The target was a NUDIX hydrolase from Actinoplanes.

Target sequence: MVSRRAGRVLLVDLAGRALLLHGGDPARPGMHWWFTPGGGLEAGESPTQAAARELFEETGLRVDPAELSASIRHEQAEFSYNGRAYVQTQDFFLFRVADWQVDTAGMDAEEQLTITEHRWWSAAEIEASDELIYPADLAALLRSQEP

Starting minibinder sequence: DELLELLERILRVAETPERREVVREMIREARRRRAEEVRPSKLNPNVKVYRLEHKDIILQAAEDKDGRALVLISSGGRAILLQLR

All structures and effects described here came from computation, and none was measured in an experiment.

The first candidate, L72N, was expected to reduce affinity sharply relative to the starting design. The leucine, on binder strand 4, had rested against target Y134 and A136. With a polar amide in its place, this sequence had no reliably modelled binding position, so the asparagine's contacts could not be judged.

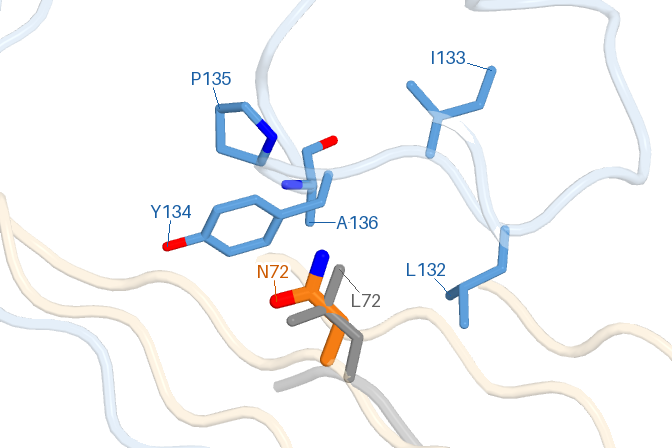
L72N, with the old side chain in gray, the new one in orange and target residues L132 to A136 in blue. Throughout, dashed lines are the polar contacts of just the one model drawn; the discussion ignores those that don't recur across predictions.

With L72R, predicted affinity fell steeply. Arginine brought a long, charged side chain to the same site beside target Y134 and A136. It may have been too large or too costly to bury, although the complex was too uncertain to tell.

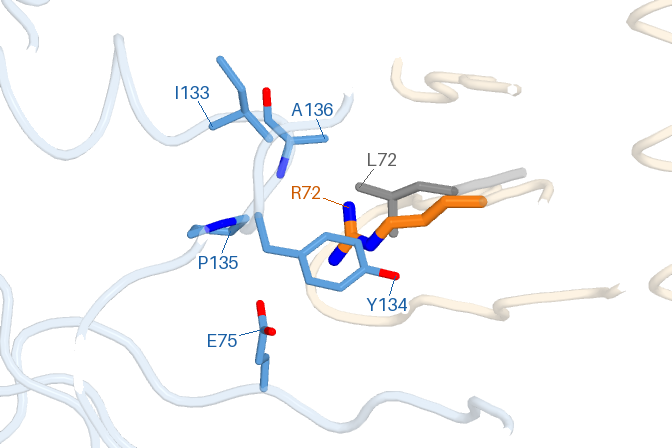
L72R beside target E75 and I133 to A136.

R51N+R85I made a much poorer predicted binder. Binder R51, on strand 2, had only grazed target A136, as the terminal R85 had grazed target R28. Such faint contacts did not explain why the binder could no longer be placed with confidence, and neither edit could be blamed individually.

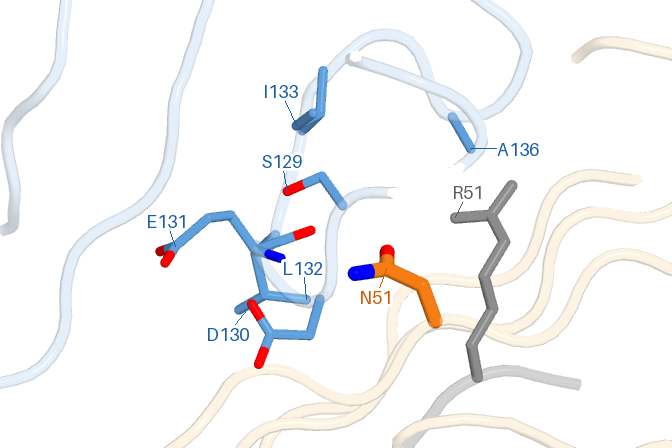
R51N laid onto the earlier design's pose, near target S129 to I133 and A136.

The predicted effect of V47I+R68N was negative. Binder V47, in a loop, had lain at the edge of target G30, while R68 on strand 4 had brushed target R28, P29 and M31. No dependable complex emerged, and these marginal contacts offered no clear reason.

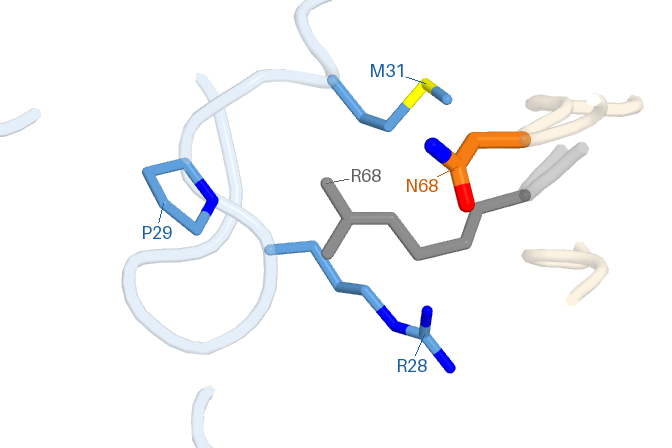
R68N near target R28, P29 and M31.

A62P was predicted to weaken binding greatly. The alanine, on binder strand 3, had sat against target L132, whereas the variant found no convincing fit. Proline lacks a backbone NH and restricts backbone angles, so it probably disturbed the strand. The starting design remained the running best.

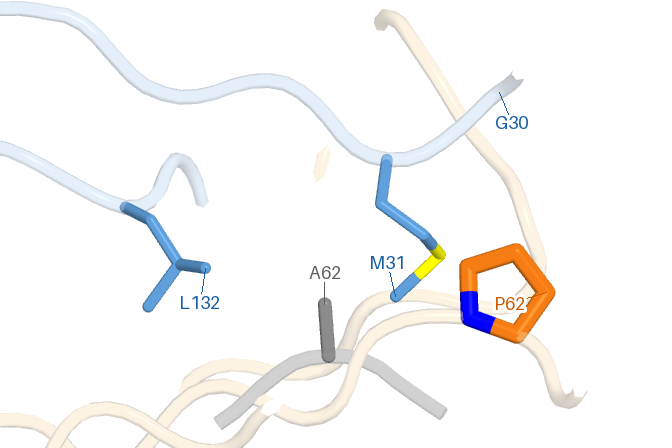
A62P laid onto the earlier design's pose, with target G30, M31 and L132.

R19F was expected to enhance affinity and became the running best. Binder R19, on helix 2, had formed a salt bridge with target E78, while the phenylalanine made no lasting target contact. Elsewhere, binder R39 gained a salt bridge to target D130, and binder Q60 and Q83 gained hydrogen bonds to the backbone of target A136 and S80, respectively. The benefit therefore seemed indirect, perhaps from a shift in how the binder was seated.

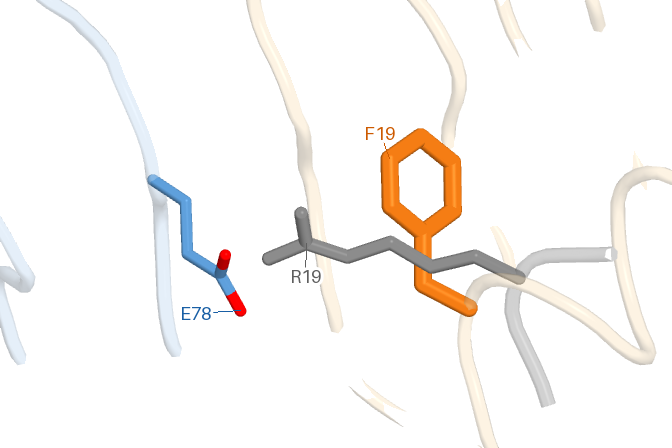
R19F and target E78.

Added to that design, L72Q+L81R caused a large drop in predicted affinity. Binder L72 had been lying against target I133 and Y134. L81, on binder strand 5, had covered target W33 and F79 while pairing its backbone with target E78. Making both hydrophobic side chains polar plausibly cost too much packing, but no trustworthy structure resulted, and the two effects could not be separated.

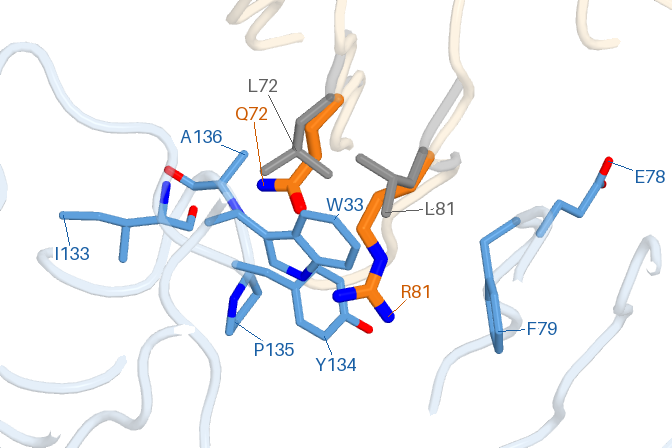
L72Q+L81R laid onto the earlier design's pose, with target W33, E78, F79 and I133 to A136.

Predicted affinity fell with A62G. Without its methyl group, this strand 3 position went from packing against target L132 to only skimming it and M31. Binder S41 and K42 picked up hydrogen bonds to target E131, but K42 let go of target D130. Lost packing and a more flexible strand were likely costs, and the alanine stayed.

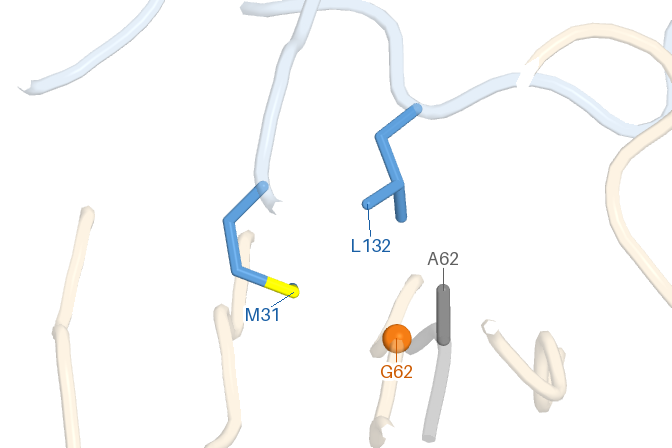
A62G next to target M31 and L132.

L72N, now tried in the presence of R19F, was predicted to strengthen binding, making R19F+L72N the running best. Where the leucine had only packed against target I133 and Y134, the asparagine lay against L132, Y134 and A136 and hydrogen-bonded to the backbone of I133 and A136. Nearby, binder R51 gained a bond to the backbone of target S129, and binder Q60 traded its bond to target A136 for one to E131, while binder A62 and L81 lost some packing.

A short amide apparently suited the backbone groups along this target loop. Yet the same edit had been strongly unfavorable in the starting design, so its value depended on R19F, possibly through the altered seating of the binder.

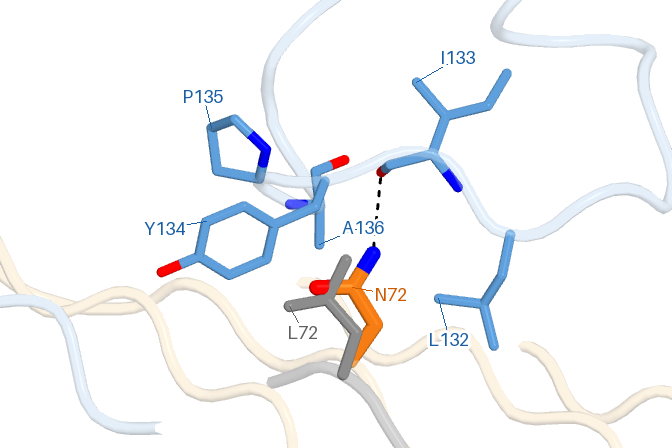
L72N against target residues L132 to A136.

P40L+A79V had a strongly negative predicted effect. Binder P40, on strand 1, had scarcely reached target D130. Binder A79, on strand 5, had been closely engaged, pairing its backbone with target Q76 and E78 and nestling against Y134. A branched valine may have crowded that junction, but the variant's placement was uncertain, and losing the proline could also have mattered.

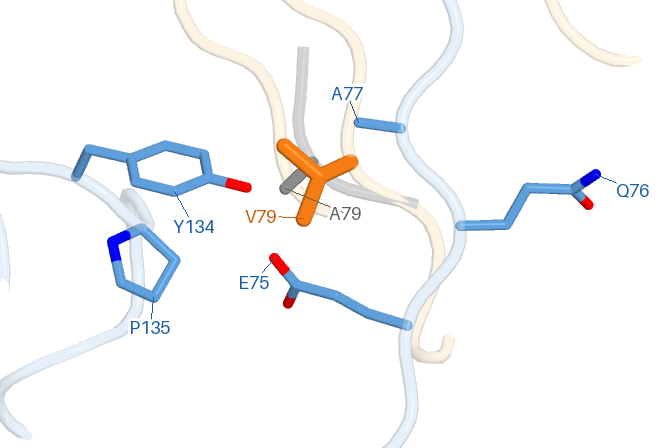
A79V among target E75, Q76, A77, Y134 and P135.

The candidate carrying L82Y was a far poorer predicted binder. The strand 5 leucine had made no persistent target contact, whereas the tyrosine leaned on target S80, and neighboring binder L81 gained backbone pairing with that residue. Across the interface, however, binder K42 and L43 lost their hold on target D130. The added contacts may have come at the price of tilting the binder away from that loop.

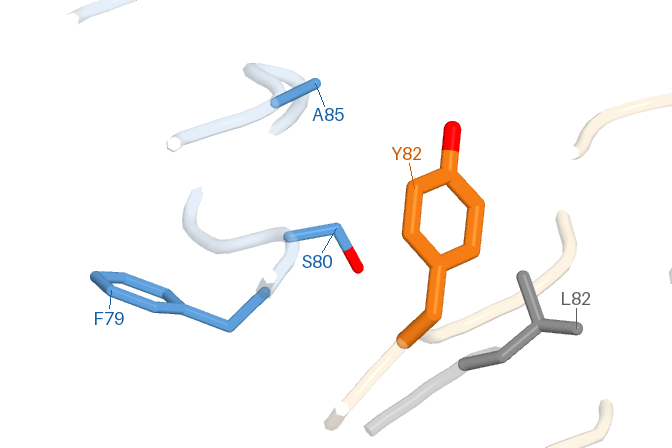
L82Y with target F79, S80 and A85.

L43R left predicted affinity about the same and was not carried forward. The loop leucine had rested on target D130 and E131, and the arginine formed salt bridges with target E117 and E131. That charge pairing was apparently offset by losses elsewhere, including the bridge from binder R39 to target D130 and the bond from binder Q60 to target E131.

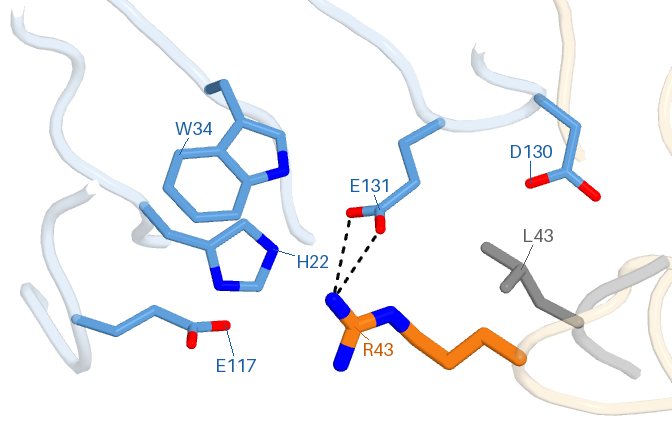
L43R near target H22, W34, E117, D130 and E131.

A large loss of affinity was predicted for Q60I. The glutamine, on binder strand 3, had hydrogen-bonded to the backbone of target E131 and I133 while lying against L132. Isoleucine could not supply those bonds, which may explain why no credible bound arrangement was found.

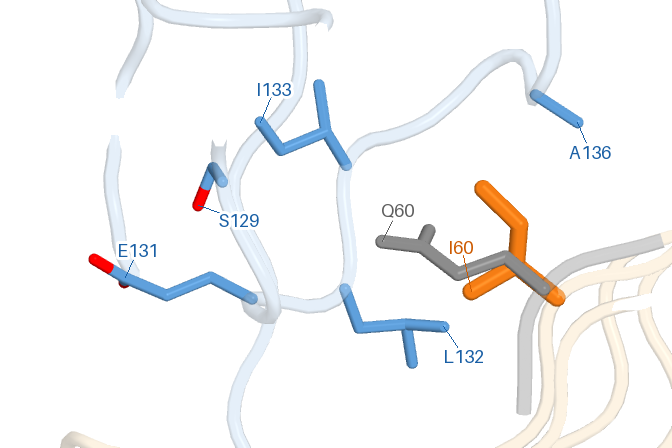
Q60I beside target S129, E131, L132, I133 and A136.

S74M was expected to reduce affinity severely. The serine, on binder strand 4, had fitted closely against target A136 and D137, bonding to the backbone of both and to the D137 side chain. The methionine variant could not be positioned reliably, probably because it removed the hydroxyl and added bulk at a snug site.

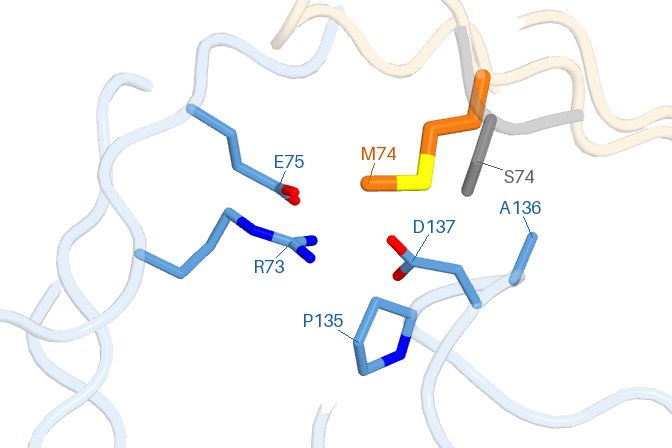
S74M with target R73, E75 and P135 to D137.

For V49A+L70E, predicted affinity fell a long way. Binder position 49, on strand 2, still touched target D130 as alanine. On strand 4, the glutamate kept the leucine's contacts with target W33 and L132, reached M31 and formed a salt bridge with R28. Meanwhile, binder R39, K42 and L43 all lost contacts with target D130. Those losses and a charge pressed against a hydrophobic patch plausibly outweighed the new bridge, though neither edit was tested alone.

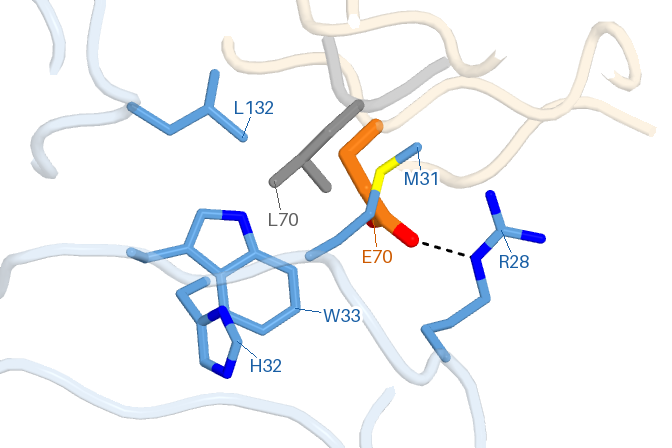
L70E among target R28, M31, H32, W33 and L132.

The predicted effect of I58L was neutral, so the running best kept its isoleucine. Either side chain at this strand 3 position lay against target A136 and D137, suggesting that the site tolerated a change in branching when size and hydrophobicity were preserved.

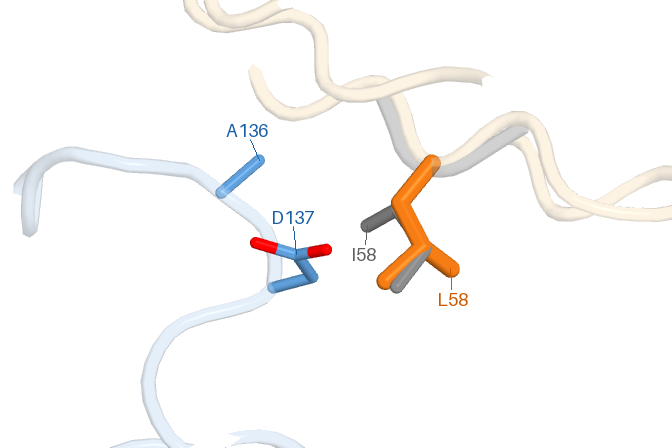
I58L against target A136 and D137.

R39Q was predicted to weaken binding substantially. The arginine, on binder strand 1, had made a salt bridge with target D130, which the shorter, neutral glutamine hardly reached. Binder L43 also slipped off D130, and binder R68 lost a bond to the backbone of target P29. The charge pair appeared to help anchor this side of the interface.

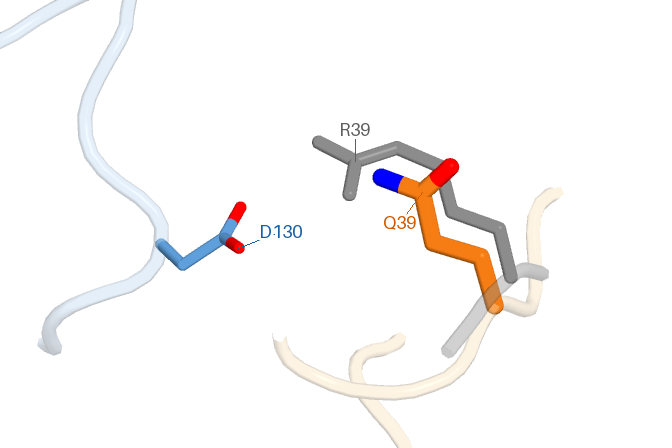
R39Q and target D130.

Q60K gave a much poorer predicted binder. The glutamine's hydrogen bonds to the backbone of target E131 and I133 gave way to a complex too uncertain to interpret. Lysine can donate hydrogen bonds but cannot accept them through its side chain, and it adds a charge. Together with Q60I, this suggested that the strand 3 site needed the shape and bonding pattern of a neutral amide.

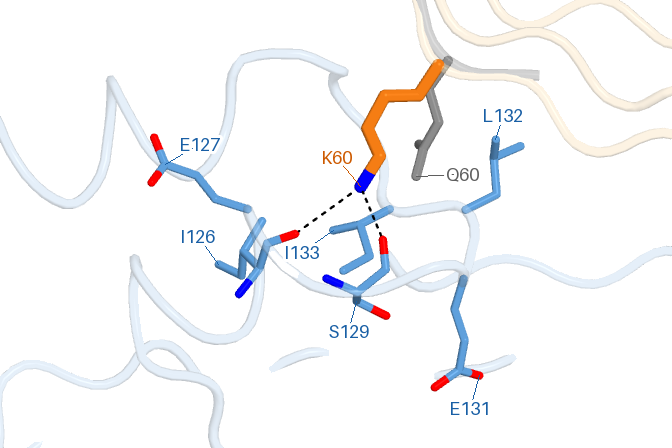
Q60K near target I126, E127, S129 and E131 to I133.

With A79S+R85Y, predicted affinity rose, and both edits joined the running best. On strand 5, the serine retained the alanine's backbone pairing with target Q76 and E78 and its packing on Y134, while its hydroxyl bonded to target E75 and Y134. At the binder's terminus, R85 had sat near the like charge of target R28, whereas the tyrosine hydrogen-bonded to R28 and lay against it and M31. Binder T16 and F19 also settled onto target E78 as binder I80 left it. Both the added hydroxyl and the relief of repulsion could have helped, but their shares were not separable.

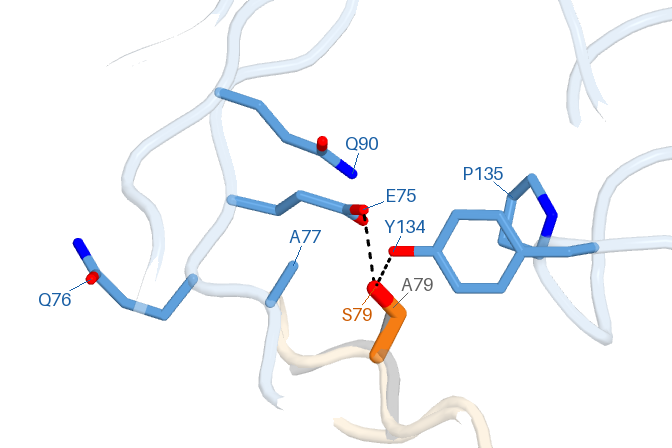
A79S among target E75 to A77, Q90, Y134 and P135.

The best design overall was R19F+L72N+A79S+R85Y, a far better predicted binder than the starting design, with a confidently modelled interface.

Final sequence: DELLELLERILRVAETPEFREVVREMIREARRRRAEEVRPSKLNPNVKVYRLEHKDIILQAAEDKDGRALVNISSGGRSILLQLY

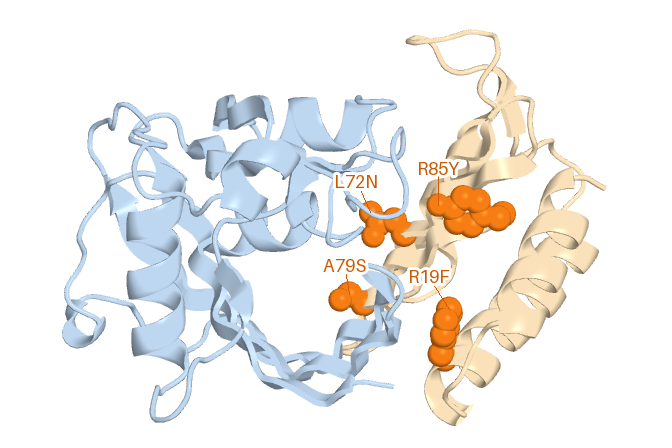
The whole final complex, with the target in pale blue, the binder in pale orange and the side chains that differ from the start as orange spheres.

Taken together, the predictions favored a binder that paired its backbone with target Q76 and E78 through positions 77, 79 and 81, and that met target E131 to D137 with neutral polar side chains. Binder Q60, N72 and S74 supplied those side chains, although N72 helped only once F19 was present. Position 79 appeared to need a small residue, alanine or serine. Hydrophobic packing came from binder L70 and L81 against target W33, L132 and Y134, and from isoleucine or leucine at binder position 58 against target A136 and D137. At the margins, the favored design placed R39 opposite target D130 and an uncharged tyrosine at position 85 beside target R28.

The predictions argued against proline or glycine at binder position 62, isoleucine or lysine at 60, and added bulk at 72, 74 or 82. They also disfavored charges at 70 and 81 and valine at 79, though only on the evidence of paired edits. New salt bridges or extra packing brought no predicted gain in the candidates that also loosened the binder's hold on target D130.